The target is an EVE domain-containing protein from Pentapetalae.

Target sequence: MGNEGKQFWLLKTEPGEWSWEDQAANGGVTKWDGVKNKQAQKHLKSMNLTDLCFFYHSGAKARRVVGVVAVVKEWYGEGDVGGGAVDVKAVGEMRSPVDLKEMKGDRGLKGFALFRQPRLSVVPVPKEVWERVCDLGGGYEGDGKDGPVEDDDGGED

Starting binder: HFNSYAEAAMNKEYIEIIKDNIEELKEEDDFDEEELESIIFFIEEIIEEGNANDELRALLEEVIELVEEQMERLEEAAQQ

Structure prediction before any mutation:
């Protein structure tokens, strides 16, 4: 799928409860549920198929972007006040994790919603912010930038 | 004149975020220092822009008080 019109997000999870390793191991596809905050639910409802999300390890011992997932099933309700979910599939691991403190120190990321709401677990990411965070981490596996590629097959996404 | 539309939109966005921060600070008692510093970081951003309307100013007073209460609890716990 092309990148034009694609939206970007950040999803927070505590690695002791659901880590990047857990996400990647289950065939890479899982339900993203348990989102109670109304604003976070509004963001989940706004997601489209193929949108990309940073996978962010939250909590005092982590606070870093470690991977990327893609939306593979748009928002669906669960039948009561518990809210709805989306399904996401692991795309690839960040080549270098990007710490919150590193991001806060980057002037090109001024105004990023992540810095404003420590307890918001679904965060919108403008395209220019997405690109800057990726640059800080050296990109992610599956982004098509896996180093020099010979002539026979270079275009992987 | 174009700036006045942008200011109103920013105030509305800031109000929504600060209200969420206030609600969370009232409902949860497990904020750590880094989380409180993030809220302070945002408060300072709003103050530096200097365009807060009366509603936002009132909310800033409330969130500052809540953050200070949480910082005091952390300081007391550290002193034992």
């Amino acid at each position: 799928m092309g990148n034009e019109g694609k939206q970007f997000w950040l999803l927070k999870t505590e690695p002791g409860e659901w880590s990047w390793e857990d996400q990647a191991a289950n065939g890479g596809v899982t339900k993203w549920d348990g989102v109670k905050n109304k604003q976070a639910q509004k963001h989940l409802k706004s997601m489209n198929l193929t949108d990309l999300c940073f996978f962010y390890h939250s909590g005092a011992k982590a606070r870093r972007v470690v991977g990327v997932v893609a939306v593979v099933k748009e928002w669906y309700g669960e039948g009561d006040v518990g809210g709805g979910a989306v399904d996401v599939k692991a795309v690839g691991e960040m080549r270098s994790p990007v710490d919150l403190k590193e991001m806060k120190g980057d002037r090109g990321l001024k105004g990023f919603a992540l810095f404003r709401q420590p307890r918001l677990s679904v965060v919108p990411v403008p395209k220019e912010v997405w690109e800057r965070v990726c640059d800080l981490g050296g990109g992610y596996e599956g982004d098509g930038k896996d180093g020099p590629v010979e002539d026979d097959d270079g275009g992987e996404d | 004149h174009f700036n006045s539309y942008a200011e109103a939109a920013m105030n509305k966005e800031y109000i929504e975020i600060i209200k969420d921060n206030i609600e969370e600070l009232k409902e949860e008692d497990d904020f750590d220092e880094e989380e409180l510093e993030s809220i302070i970081f945002f408060i300072e951003e709003i103050i530096e822009e200097g365009n807060a309307n009366d509603e936002l100013r009132a909310l800033l007073e409330e969130v500052i008080e809540l953050v200070e209460e949480q910082m005091e609890r952390l300081e007391e716990a550290a002193q034992q």

All structures and outcomes here are computed predictions, not experimental measurements.

## Trial 1

The binder takes Asp32Val and Ile39Ser. Its loop residue Asp32 forms a salt bridge with target Arg63, and Ile39, in helix 2, rests against target Pro118.

The pair is predicted to be severely damaging, and the starting binder remains the parent sequence. No reliable complex emerges. Losing either the charge pairing or the nonpolar contact could be responsible.

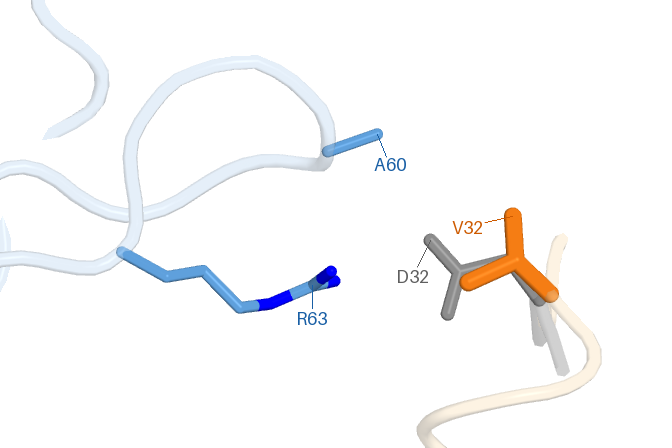
Asp32Val overlaid on the parent pose near target Ala60 and Arg63, with the old side chain gray, the new one orange and target residues blue. Only one of the repeated predictions is pictured each time, with dashes for its possible hydrogen bonds; a bond that most other predictions lack is treated as absent in the text.

## Trial 2

Glu28Gln changes a loop residue paired with target Arg119. Glu35Arg changes a helix 2 residue that bridges target Arg63 and Arg119 and touches Pro118.

Predicted affinity decreases sharply, and both mutations are dropped. The binder's placement becomes uncertain, plausibly because acids are removed and a positive charge is added beside the target's arginines.

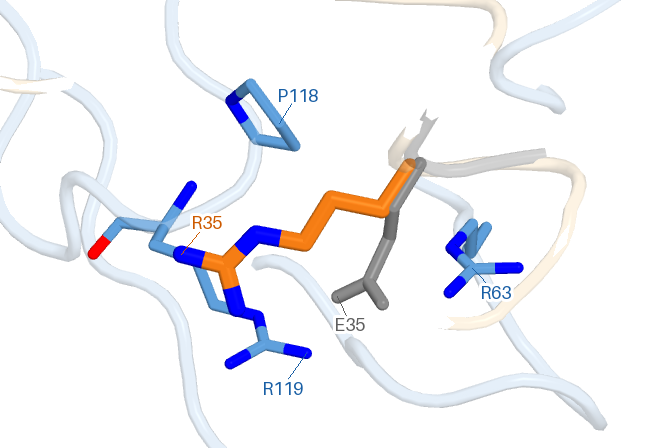
Glu35Arg overlaid on the parent pose, with target Arg63, Pro118 and Arg119.

## Trial 3

The mutations are Glu24Asp in helix 1, and Phe41Met and Glu49Leu in helix 2. Glu24 lies against target Arg119 and Phe41 against target Phe115, while Glu49 has no lasting contact.

The variant scores above the parent sequence and replaces it. Asp24 still meets Arg119, but neither Met41 nor Leu49 steadily engages the target. The contacts do not explain the gain.

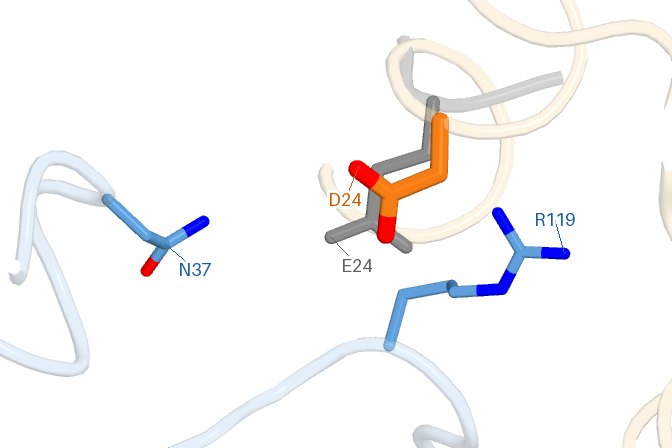
Glu24Asp with target Asn37 and Arg119.

## Trial 4

Tyr14Phe and Asn21Asp in helix 1 accompany Phe31Leu in the loop. Tyr14 grazes target Arg116, Asn21 hydrogen-bonds to that arginine's backbone, and Phe31 leans on target Arg119.

A large predicted loss rules out the set. Phe14 and Leu31 keep similar contacts, but Asp21 only brushes target Arg116, Gln117 and Pro118. Aspartate lacks asparagine's hydrogen-bond donor, a possible cause that this trial does not isolate.

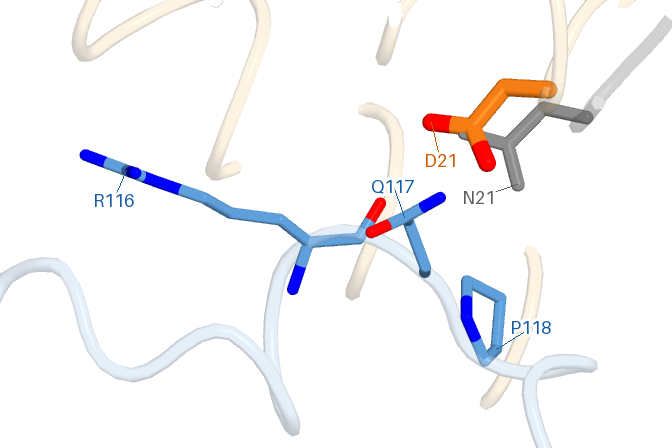
Asn21Asp with target Arg116, Gln117 and Pro118.

## Trial 5

Tyr14Trp enlarges the ring that skims target Arg116. Ser38Gln lengthens a helix 2 residue hydrogen-bonded to target Lys104.

The pair is predicted to be tolerated, with no clear gain, and is not kept. Trp14 stays marginal, while Gln38 trades the hydrogen bond for glancing contacts with target Leu100, Lys104, Leu114, Phe115 and Pro118. That bond therefore appears dispensable.

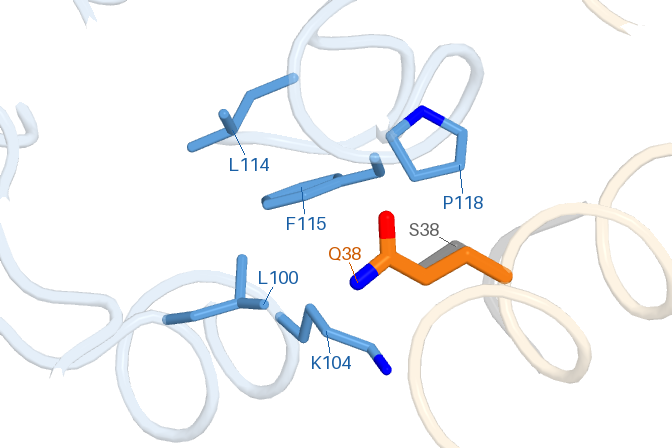
Ser38Gln with target Leu100, Lys104, Leu114, Phe115 and Pro118.

## Trial 6

Helix 2 receives Glu35Met and Phe42Tyr. Glu35 pairs with target Arg63 and Arg119 beside Pro118, and Phe42 lies against target Arg116.

The variant scores far below the parent sequence and is discarded. It yields no dependable bound structure. Methionine cannot form glutamate's salt bridges, though the added hydroxyl on Tyr42 may also contribute.

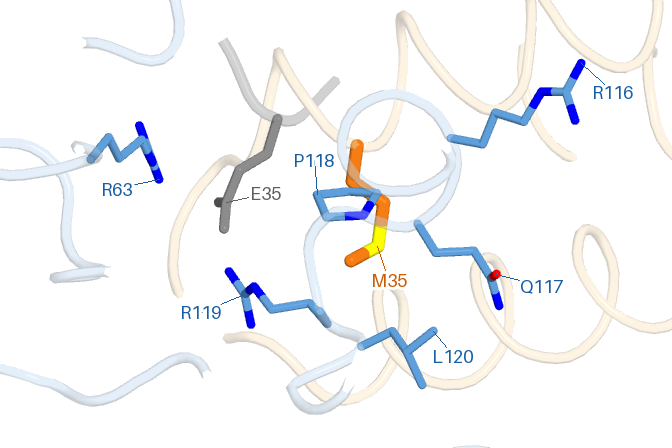
Glu35Met overlaid on the parent pose, with target Arg63 and Arg116 through Leu120.

## Trial 7

Glu35Asn and Glu45His replace helix 2 acids, the first salt-bridged to target Arg63 and Arg119, the second to target Arg116.

Predicted affinity decreases steeply, so neither is retained. Asn35 hydrogen-bonds to Arg63 and touches target Pro118, His45 hydrogen-bonds to Arg116, and binder Glu34 gains a salt bridge with Arg63. These contacts seem to be poor substitutes for the original charge pairs.

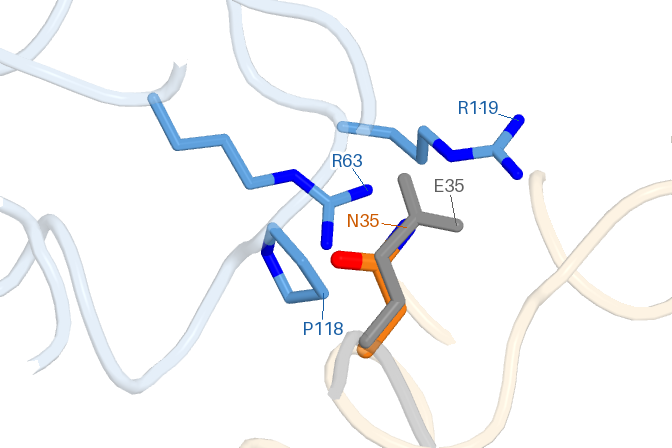
Glu35Asn with target Arg63, Pro118 and Arg119.

## Trial 8

Asp20Ser alters a helix 1 residue hydrogen-bonded to target Gln117. Ala77Glu alters a helix 3 residue without a steady target partner.

Together they are predicted to be advantageous, and both enter the parent sequence. Ser20 keeps the bond to Gln117, and Glu77 makes no lasting contact. A small neutral side chain may suit the uncharged glutamine, but neither mutation can be credited alone.

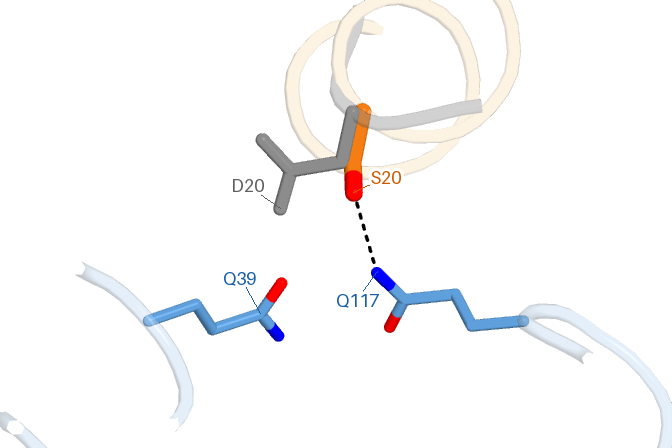
Asp20Ser with target Gln39 and Gln117.

## Trial 9

Asp30Glu comes with Glu35Gln. Loop residue Asp30 holds target Arg119 through a backbone hydrogen bond and a salt bridge, while Glu35 pairs with target Arg63 and Arg119.

The predicted loss is large, and the parent sequence stands. Glu30 hardly reaches Arg119. Gln35 contacts target Arg63 and Pro118 and hydrogen-bonds to Arg119, but forms no salt bridge. Both side-chain length and charge may matter here.

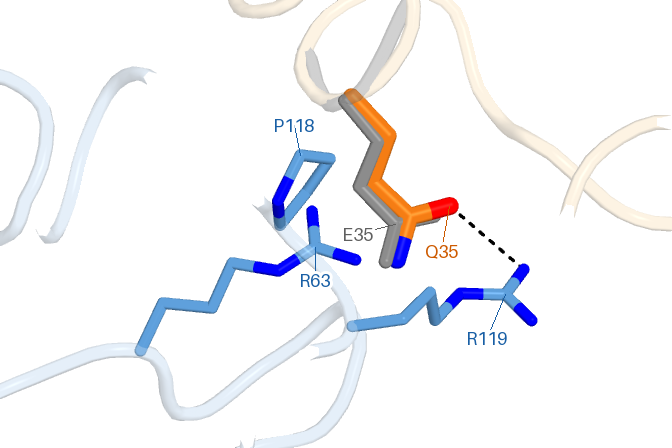
Glu35Gln with target Arg63, Pro118 and Arg119.

## Trial 10

Ala6Glu and Glu27Asn change helix 1 positions with no stable target contact, and Phe31Met replaces the ring against target Arg119.

Predicted affinity is essentially unchanged, and the set is not adopted. Glu6 and Asn27 remain unengaged, Met31 lies against Arg119, and binder Glu13 gains a salt bridge with target Arg116. Flexible methionine apparently can stand in for the ring.

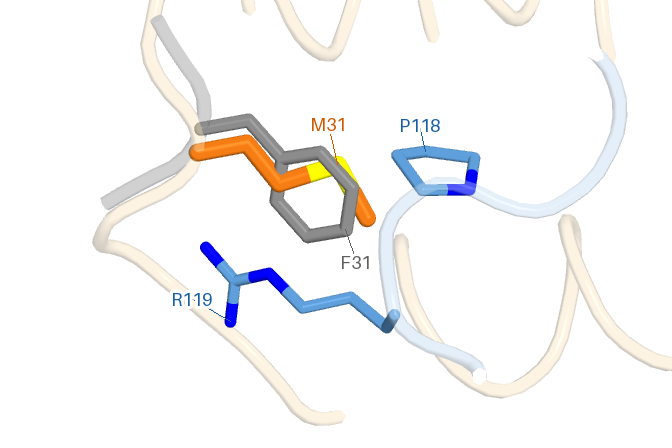
Phe31Met with target Pro118 and Arg119.

## Trial 11

This trial combines Ile17Lys, Asn21Ile and Phe31Ala. Ile17, in helix 1, sits against target Gln117, Asn21 bonds to the backbone of target Arg116, and Phe31 contacts target Arg119.

The combination is predicted to be highly damaging and is rejected. The binder cannot be placed with confidence. A new positive charge near a basic surface, a missing amide and a truncated loop side chain could each contribute.

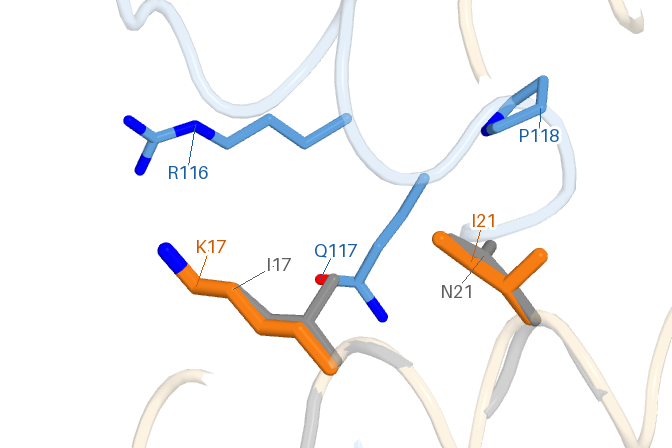
Asn21Ile and Ile17Lys overlaid on the parent pose, with target Arg116, Gln117 and Pro118.

## Trial 12

Helix 1 takes Glu13Arg and Ile17Phe. Glu13 lightly touches target Arg116, and Ile17 rests on target Gln117.

Scoring far below the parent sequence, the pair is set aside. No trustworthy binding arrangement is found. Arg13 may repel Arg116, or Phe17 may be too bulky for its site.

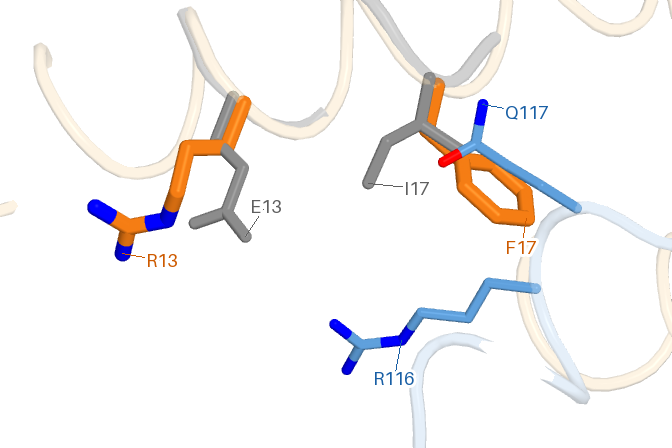
Ile17Phe and Glu13Arg overlaid on the parent pose, with target Arg116 and Gln117.

## Trial 13

Phe31Met is paired with Glu48Ala in helix 2. Phe31 lies on target Arg119, whereas Glu48 has no persistent contact.

The predicted effect is neutral, leaving the parent sequence in place. Met31 preserves the Arg119 contact and Ala48 stays uninvolved, suggesting that this acid matters less than those facing the target.

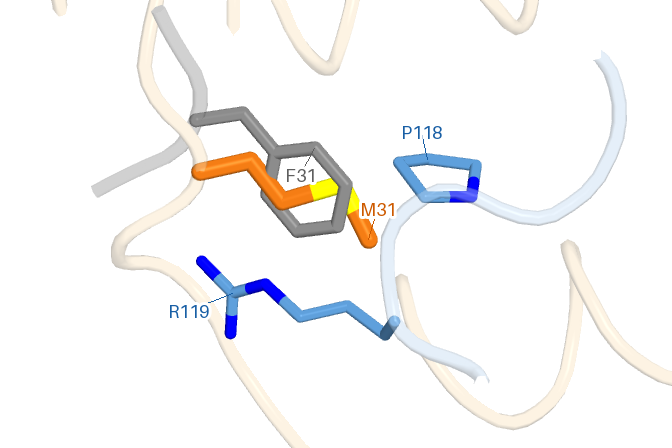
Phe31Met beside target Pro118 and Arg119.

## Trial 14

The mutations are Asn21His, Ile39Met and Glu45Ile. Asn21 bonds to the backbone of target Arg116, Glu45 pairs with its side chain, and Ile39 touches target Pro118.

Predicted affinity decreases greatly, and none is carried forward. His21 and Met39 keep the original contacts, but Ile45 disengages. Elsewhere, binder Glu13 gains a salt bridge with Arg116, Ser20 loses its bond to target Gln117, and Glu35 loses its packing against target Arg63. The missing Glu45 salt bridge or a shifted fit may be responsible.

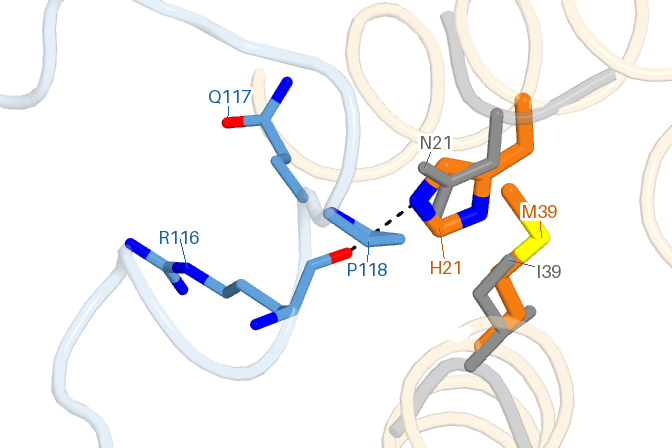
Asn21His and Ile39Met with target Arg116, Gln117 and Pro118.

## Trial 15

Phe31Met, at the contact with target Arg119, now joins Glu69Lys, at a helix 3 position lacking steady target contact.

The variant scores about level with the parent sequence, which is retained. Met31 again meets Arg119. Binder Glu13 gains a salt bridge with target Arg116, while Glu35 loses packing against target Arg63. The charge reversal is probably tolerated because Lys69 does not engage the target.

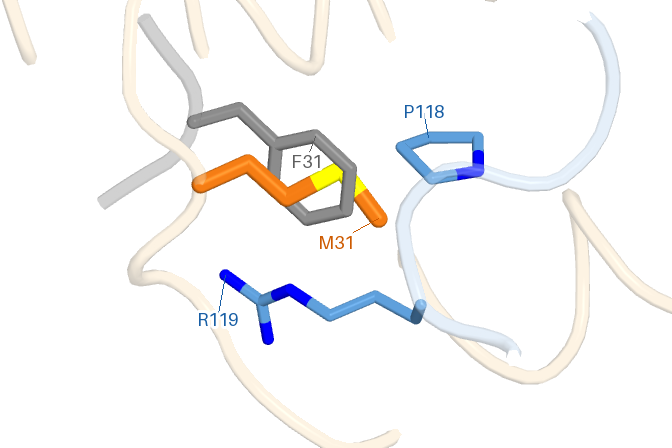
Phe31Met near target Pro118 and Arg119.

## Trial 16

Asp24Glu restores the starting residue in helix 1, and Phe31Ile puts a branched side chain in the loop. Both Asp24 and Phe31 lie against target Arg119.

The result is a plain predicted loss, and the pair is dropped. Glu24 maintains its contact, but Ile31 only grazes Arg119. Isoleucine may follow the arginine less well than phenylalanine or methionine, although the reversion could also contribute.

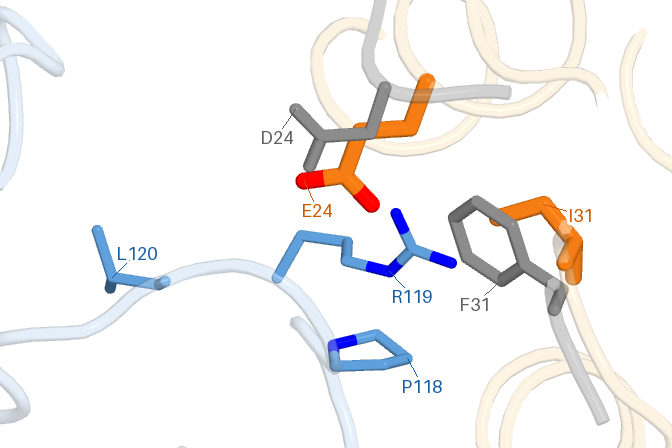
Asp24Glu and Phe31Ile with target Pro118, Arg119 and Leu120.

## The resulting design

The best design comes from trial 8 and carries Asp20Ser, Glu24Asp, Phe41Met, Glu49Leu and Ala77Glu. It scores above the starting binder, and its interface is confidently predicted.

Final sequence: HFNSYAEAAMNKEYIEIIKSNIEDLKEEDDFDEEELESIIMFIEEIIELGNANDELRALLEEVIELVEEQMERLEEEAQQ

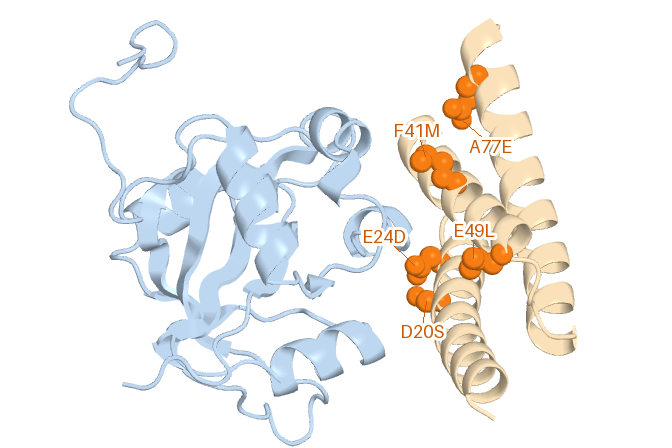
The whole final complex, with the target pale blue, the binder pale orange and side chains that differ from the start as orange spheres.

## What the target wants

The predictions favor acidic side chains facing the target's arginines: binder Glu35 between Arg63 and Arg119, Glu28 and Asp30 at Arg119, Asp32 at Arg63, and Glu45 at Arg116. Every variant replacing one of these acids fares much worse, though each carries another mutation too.

Around those charges, the favored binder sets nonpolar Ile17, Ile39 and Phe42 against target Gln117, Pro118 and Arg116, respectively. Its Asn21 hydrogen-bonds to the Arg116 backbone and Ser20 to Gln117. Target Arg119 is also flanked by binder Asp24 and position 31, where phenylalanine or methionine serves. Binder positions 14 and 38 appear more forgiving.

The predictions argue against neutralizing the salt-bridging acids, placing positive charges near the target's arginines, or cutting back the nonpolar side chains at binder positions 31 and 39.